The target is an AsnC family protein from Roseobacteraceae, and the sequence used here may represent a single domain of it. The site is a helix and the loop and strand that follow it, and the binder is an 88-residue minibinder. Every structure is a computed model, and whether a substitution strengthens or weakens binding is likewise calculated, not measured.

Target sequence: MTTCVFIQIRCKPGTTYRVAEEIALKEIHSELYSTSGDFDLMMKLYIPEDADVGKYINEHLLDIEGIERSLTTLTFKAF

Starting binder sequence: DEELRRELRPALRRIVEAWARETGREDEAERYVRAVDLAIERLDSDRLRRYLEYLRRRARREGERGALASSPRRYTLPLTLAQAAMNQ

Structure prediction before any mutation:
Amino acid sequence: MTTCVFIQIRCKPGTTYRVAEEIALKEIHSELYSTSGDFDLMMKLYIPEDADVGKYINEHLLDIEGIERSLTTLTFKAF
Amino acid sequence: DEELRRELRPALRRIVEAWARETGREDEAERYVRAVDLAIERLDSDRLRRYLEYLRRRARREGERGALASSPRRYTLPLTLAQAAMNQ
Repeated sequence: MTTCVFIQIRCKPGTTYRVAEEIALKEIHSELYSTSGDFDLMMKLYIPEDADVGKYINEHLLDIEGIERSLTTLTFKAF
Repeated sequence: DEELRRELRPALRRIVEAWARETGREDEAERYVRAVDLAIERLDSDRLRRYLEYLRRRARREGERGALASSPRRYTLPLTLAQAAMNQ
């Protein structure tokens, strides 16, 4: 079983596409979009139900240069 | 590094062309391929190796599992490379 999570990513100026390329190599995303507003990327992903969500995200995003911050949104029910 | 680019270029081209067919964007395919080619010329050695290793891993998975191993996630790398090159 997996949990659907959304992560908004704010990137350092000029780095958004490099960050997206690094995410592509990791293949952790199911969908990835560039966005307007306070964040630069919106990522949808599925995390194993028994995993610590914070630890899982840190392990996959920690080594990506260019990320200033991220905001994780957990989901509970899909309609 | 020219040997790596020679292998990487057709691999990424094939993915862009598949994306264009599956999404009905055949009229944009050449533009995206040219953008990917430009992006490849600008990659340093580390990125060339990492991206080629990624594509080799994907090719092995697809060969072992057939067509069912294909995934839209495979489009992310060439599309982001293309978009970065087109936005410069």

The target's helix presents Tyr17, Arg18, Ala20, Glu21, Glu22, Ala24, Leu25 and Lys26. Glu27 and His29 lie in the loop, and Ser30 and Leu32 in the strand. The binder meets this acidic, partly nonpolar surface with its third and fourth helices. Below, residues numbered 47 and higher are the binder's, and lower numbers are the target's. Each variant is made from, and compared with, the best design so far, called the reference. The starting binder is the first reference.

## Arg50Ala + Leu81Ile

For the Arg50Ala + Leu81Ile variant, predicted affinity falls sharply. In the reference, Arg50 on helix 3 forms a salt bridge with the target's Glu22 and lies against Leu25, while Leu81 on helix 4 rests on Glu21. Alanine has neither the charge nor the reach of arginine, and isoleucine moves a branch close to the backbone. The variant cannot be placed reliably on the target, and either substitution could be responsible.

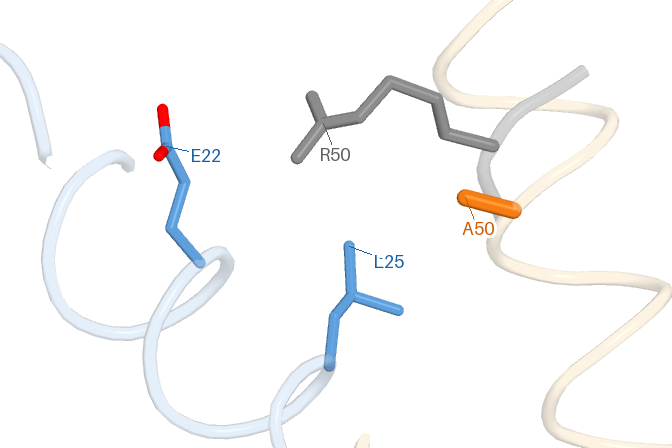
Arg50Ala is shown near Glu22 and Leu25, with the old side chain gray, the new one orange and the target's residues blue. These views use one predicted model apiece and draw its polar contacts as dashes; the description keeps to bonds found in a majority of the models.

## Arg47Trp

As a result of Arg47Trp, much of the predicted affinity is lost. Arg47, on helix 3, packs against the target's Arg18 despite their like charges and makes a salt bridge with Glu21. Tryptophan removes both the repulsion and the salt bridge, and no dependable binding geometry emerges. The attraction to Glu21 may matter more than the repulsion, or the indole may be too bulky.

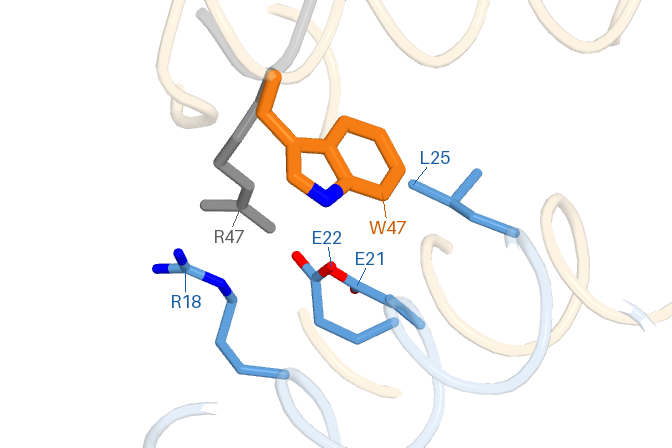
Arg47Trp is shown near the target's Arg18, Glu21, Glu22 and Leu25, with the variant laid onto the earlier design's pose.

## Arg47Phe

With Arg47Phe, modelled binding worsens greatly. A smaller ring also leaves the binder's placement uncertain, so the size of tryptophan is unlikely to be the whole explanation. Neither aromatic residue can pair with the charge of Glu21, which suggests that this position needs its salt bridge.

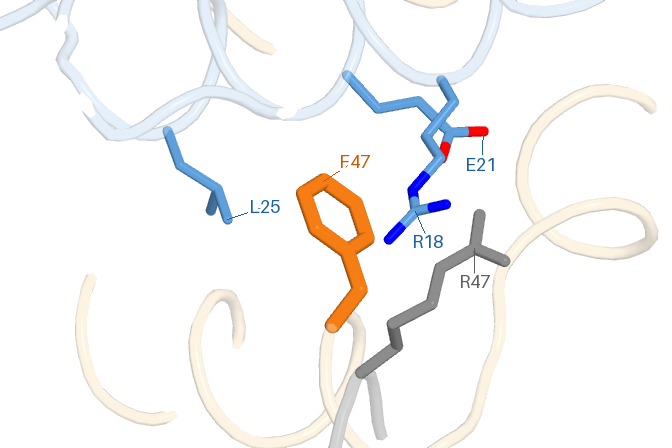
Arg47Phe is shown with the target's Arg18, Glu21 and Leu25.

## Ala84His

If the binder is given Ala84His, it is predicted to bind the target better. Ala84, near the end of helix 4, touches the target's Tyr17 with only a methyl group. Histidine keeps that contact, although neighboring Gln83 gives up its packing on the same tyrosine. The imidazole plausibly covers more of the aromatic ring. This variant becomes the reference.

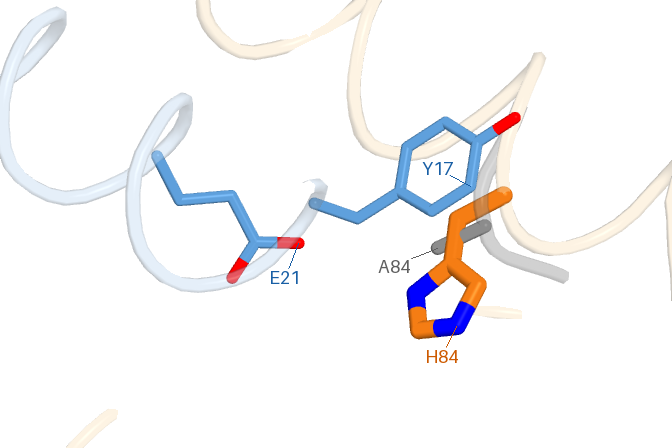
Ala84His is shown with the target's Tyr17 and Glu21.

## Arg50Lys + Tyr54Ser

For Arg50Lys + Tyr54Ser, computed affinity drops steeply. Tyr54, on helix 3, packs against the target's Leu25 and Glu27 and hydrogen bonds to the latter. Serine retains a hydroxyl but is probably too short to do either job. Lysine keeps the charge at position 50 without the broad guanidinium group that meets Glu22. The model finds no settled complex, and the two effects cannot be separated.

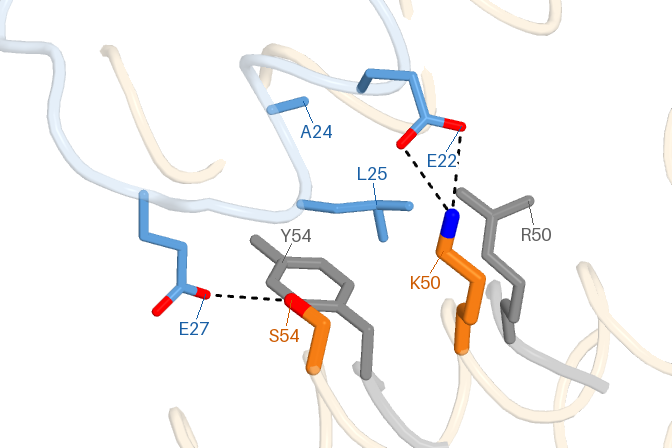
Arg50Lys + Tyr54Ser is shown with the target's Glu22, Ala24, Leu25 and Glu27.

## Tyr51Phe

Tyr51Phe brings a large loss of predicted affinity. Tyr51, on helix 3, lies against the target's Glu21 and Leu25 and hydrogen bonds to Glu21. Phenylalanine lacks only the hydroxyl, yet the binder no longer docks convincingly. A likely reason is that a ring beside this carboxylate must also offer it a hydrogen bond.

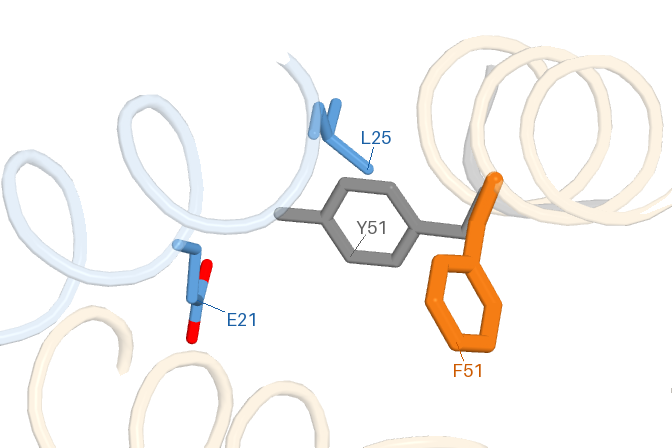
Tyr51Phe is shown near the target's Glu21 and Leu25, with the variant superimposed on the earlier design's pose.

## Tyr54Gln + His84Ala

With Tyr54Gln + His84Ala, binding is predicted to worsen markedly. Glutamine could hydrogen bond to Glu27 but has no flat ring to lay on Leu25, and alanine withdraws the imidazole from Tyr17. No reliable arrangement is found. Since the starting binder docks with Ala84 and differs from this variant only at position 54, the loss of that tyrosine probably contributes.

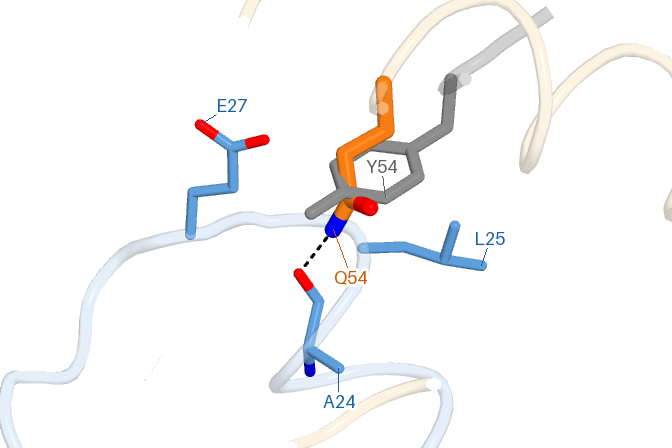
Tyr54Gln is shown with the target's Ala24, Leu25 and Glu27.

## Leu77Pro

Given Leu77Pro, the binder is expected to bind far worse. Leu77 sits within helix 4 and packs on the target's Glu21. Proline shortens the side chain and lacks the backbone NH that a helix needs for regular hydrogen bonding. Distortion of helix 4 could explain why the complex is left undefined.

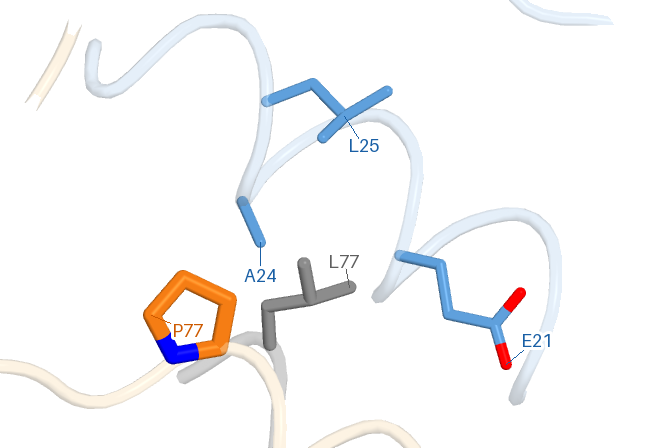
Leu77Pro is shown near the target's Glu21, Ala24 and Leu25, with the variant placed on the earlier design's pose.

## Tyr51Leu + Arg73Leu

For Tyr51Leu + Arg73Leu, predicted affinity falls a long way. Arg73, on helix 4, lies along the target's Glu27 and His29 and hydrogen bonds to the backbone of Glu27. Leucine cannot supply that bond, nor the one from position 51 to Glu21. Both polar attachments are removed together, so the uncertain docking cannot be assigned to either alone.

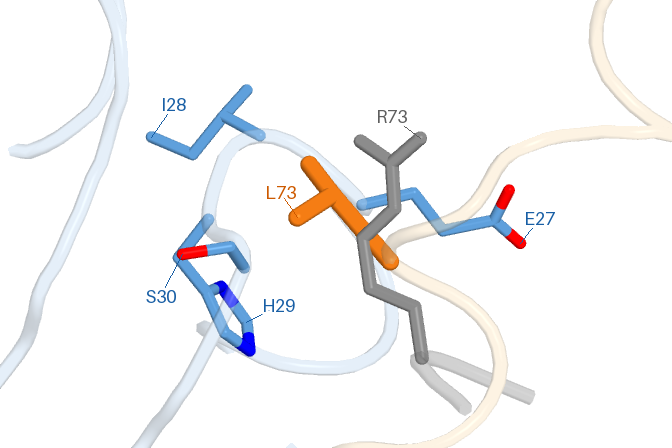
Arg73Leu is shown with the target's Glu27, Ile28, His29 and Ser30.

## Arg73Glu + Leu77Met

As a result of Arg73Glu + Leu77Met, computed affinity is greatly reduced. Glutamate replaces a hydrogen bond donor with a negative charge beside the target's Glu27, where repulsion is plausible. Methionine keeps position 77 nonpolar near Glu21 but is longer and more flexible than leucine. The variant has no trustworthy bound model, and the share due to each substitution is unknown.

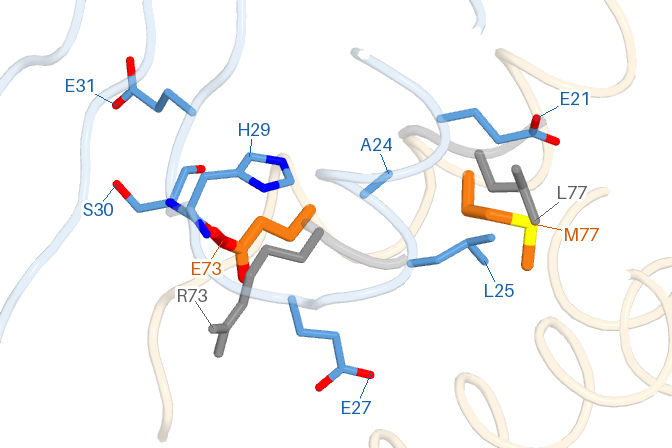
Arg73Glu + Leu77Met is shown with the target's Glu21, Ala24, Leu25, Glu27, His29, Ser30 and Glu31.

## Arg47Ala + Tyr51Arg

With Arg47Ala + Tyr51Arg, modelled binding deteriorates severely. Alanine removes the salt bridge to the target's Glu21. Arginine at position 51 might in principle restore it, but takes the place of the ring that covers Glu21 and Leu25. The binder's position remains unresolved, suggesting that moving the charge one helical turn does not make up for what is removed.

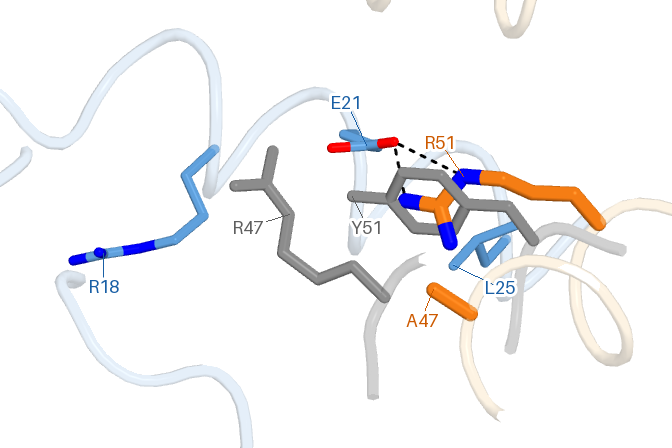
Arg47Ala + Tyr51Arg is shown with the target's Arg18, Glu21 and Leu25.

## Thr80Val + Gln83Glu

If the binder carries Thr80Val + Gln83Glu, it is predicted to bind better. On helix 4, Val80 packs against the target's Tyr17, Ala20 and Glu21, just as threonine does. Glu83, like glutamine, only grazes Tyr17, and Arg50 loses its packing on Leu25. These contacts do not explain the gain. Exchanging a hydroxyl for a methyl may suit the largely nonpolar patch under position 80, but neither substitution is tested alone. Both pass into the new reference.

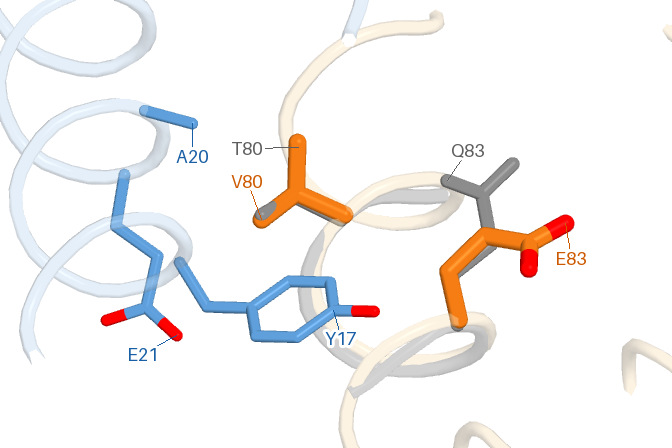
Thr80Val + Gln83Glu is shown with the target's Tyr17, Ala20 and Glu21.

## Leu77Ile + His84Met

For Leu77Ile + His84Met, predicted affinity declines sharply. In the current reference Leu77 packs on the target's Ala24 and Leu25. Isoleucine does too, and Met84 still meets Tyr17. Elsewhere, Tyr54 loses its hydrogen bond to Glu27, and packing is lost between Arg47 and Arg18 and between Arg73 and Glu27. Tyr51 gains contact with Glu21, Pro72 with Glu31 and Arg73 with Ser30. The altered side-chain shapes may shift the binder, although the cause is not isolated.

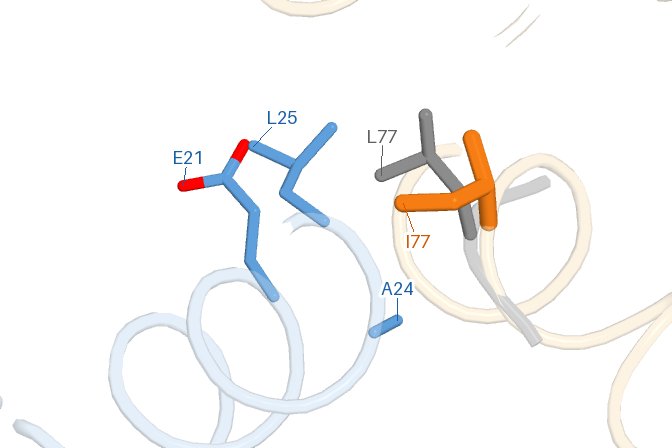
Leu77Ile is shown with the target's Glu21, Ala24 and Leu25.

## Tyr51His + Arg61Ala

As a result of Tyr51His + Arg61Ala, predicted affinity is gained. His51 preserves the hydrogen bond to the target's Glu21 and the packing on Leu25, and it also packs on Glu21, which Leu81 ceases to touch. Histidine, like tyrosine, combines a ring with a donor, whereas phenylalanine, leucine and arginine each lack one of these features.

Ala61, on helix 3, makes no lasting contact, so the salt bridge from Arg61 to Glu27 disappears, but Arg73 now forms one with that glutamate. Arg50 also comes near the like charge of Lys26. The gain belongs to the pair of substitutions, and this variant becomes the reference.

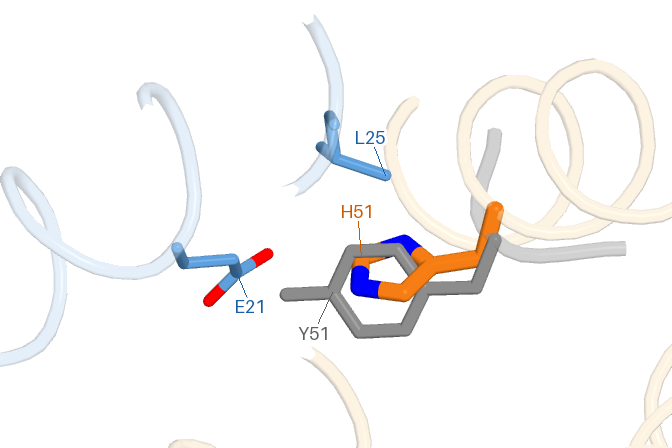
Tyr51His is shown with the target's Glu21 and Leu25.

## Arg73Phe

With Arg73Phe, computed binding worsens. Phenylalanine still packs against the target's Glu27 and His29, but it forfeits the salt bridge to Glu27 and the hydrogen bonds to the backbone of both residues. The loop appears to need polar partners as well as cover, which agrees with the leucine and glutamate variants.

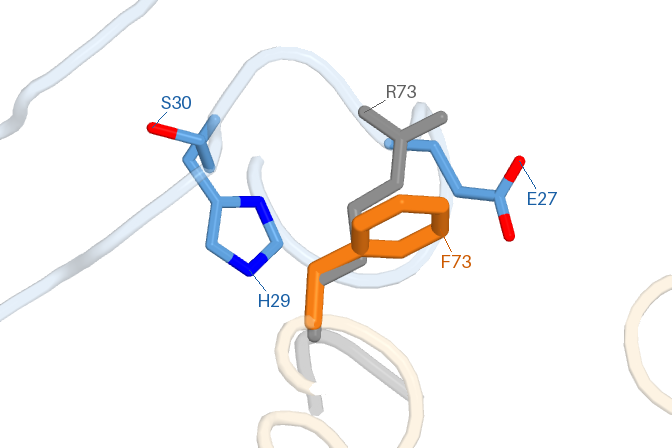
Arg73Phe is shown with the target's Glu27, His29 and Ser30.

## Leu77His

Given Leu77His, the binder is expected to bind much more weakly. Leucine packs on the target's Ala24 and Leu25, whereas histidine only brushes Leu25. Arg73 loses its salt bridge to Glu27. Arg50 moves from Lys26 onto Leu25 and Thr76 reaches Leu32, evidently without compensating. A polar ring seems poorly matched to this aliphatic patch.

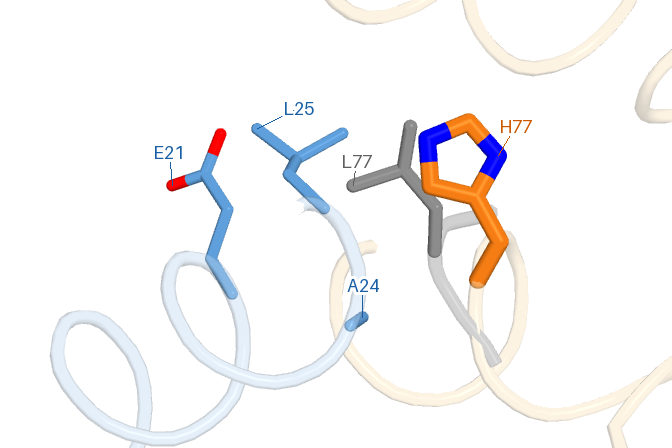
Leu77His is shown with the target's Glu21, Ala24 and Leu25.

## Leu77Tyr

For the Leu77Tyr variant, predicted affinity falls substantially. Tyrosine retains contact with the target's Leu25 but loses Ala24, so the larger side chain reaches less of the patch. Together with the proline, methionine, isoleucine and histidine variants, this suggests that the shape of leucine matters as well as its hydrophobicity.

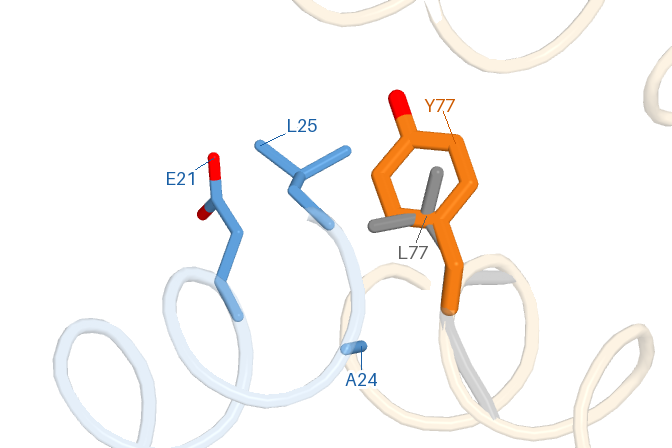
Leu77Tyr is shown with the target's Glu21, Ala24 and Leu25.

## The resulting design

The best design carries Tyr51His + Arg61Ala + Thr80Val + Gln83Glu + Ala84His. It is predicted to bind far better than the starting binder, and its interface is modelled with confidence.

Final binder sequence: DEELRRELRPALRRIVEAWARETGREDEAERYVRAVDLAIERLDSDRLRRHLEYLRRRARAEGERGALASSPRRYTLPLVLAEHAMNQ

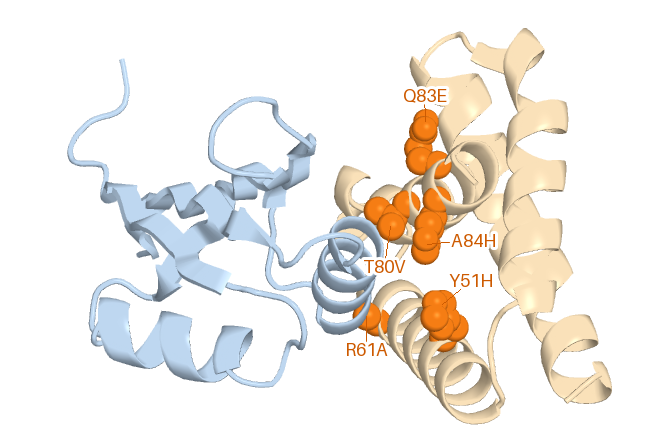
The whole final complex is shown with the target pale blue, the binder pale orange and the side chains that differ from the start as orange spheres.

On helix 3, the predictions favor positive charges and polar rings. Arg47 pairs with the target's Glu21, Arg50 with Glu22 and Arg58 with Glu27, while Arg57 hydrogen bonds to the backbone of Leu25. His51 and Tyr54 both cover Leu25 while hydrogen bonding to Glu21 and Glu27, respectively. The charge at position 61 appears dispensable, at least alongside His51.

On helix 4, they favor arginine at position 73 to engage the target's loop, with Thr76 hydrogen bonding to His29, and leucine at 77 to fit Ala24 and Leu25. The target's Tyr17 is met by Val80, Glu83, His84 and a hydrogen bond from Asn87. Among these, only the advantage of histidine over alanine is shown by a single substitution.

The predictions disfavor aromatic replacements for Arg47 or Arg73, removal of the donor at position 51, and proline or rings at 77. Paired substitutions also caution against shortening Arg50 or removing the ring of Tyr54. Overall, they favor a binder that covers the nonpolar face of the target's helix closely while giving each neighboring glutamate a charged or hydrogen-bonding partner.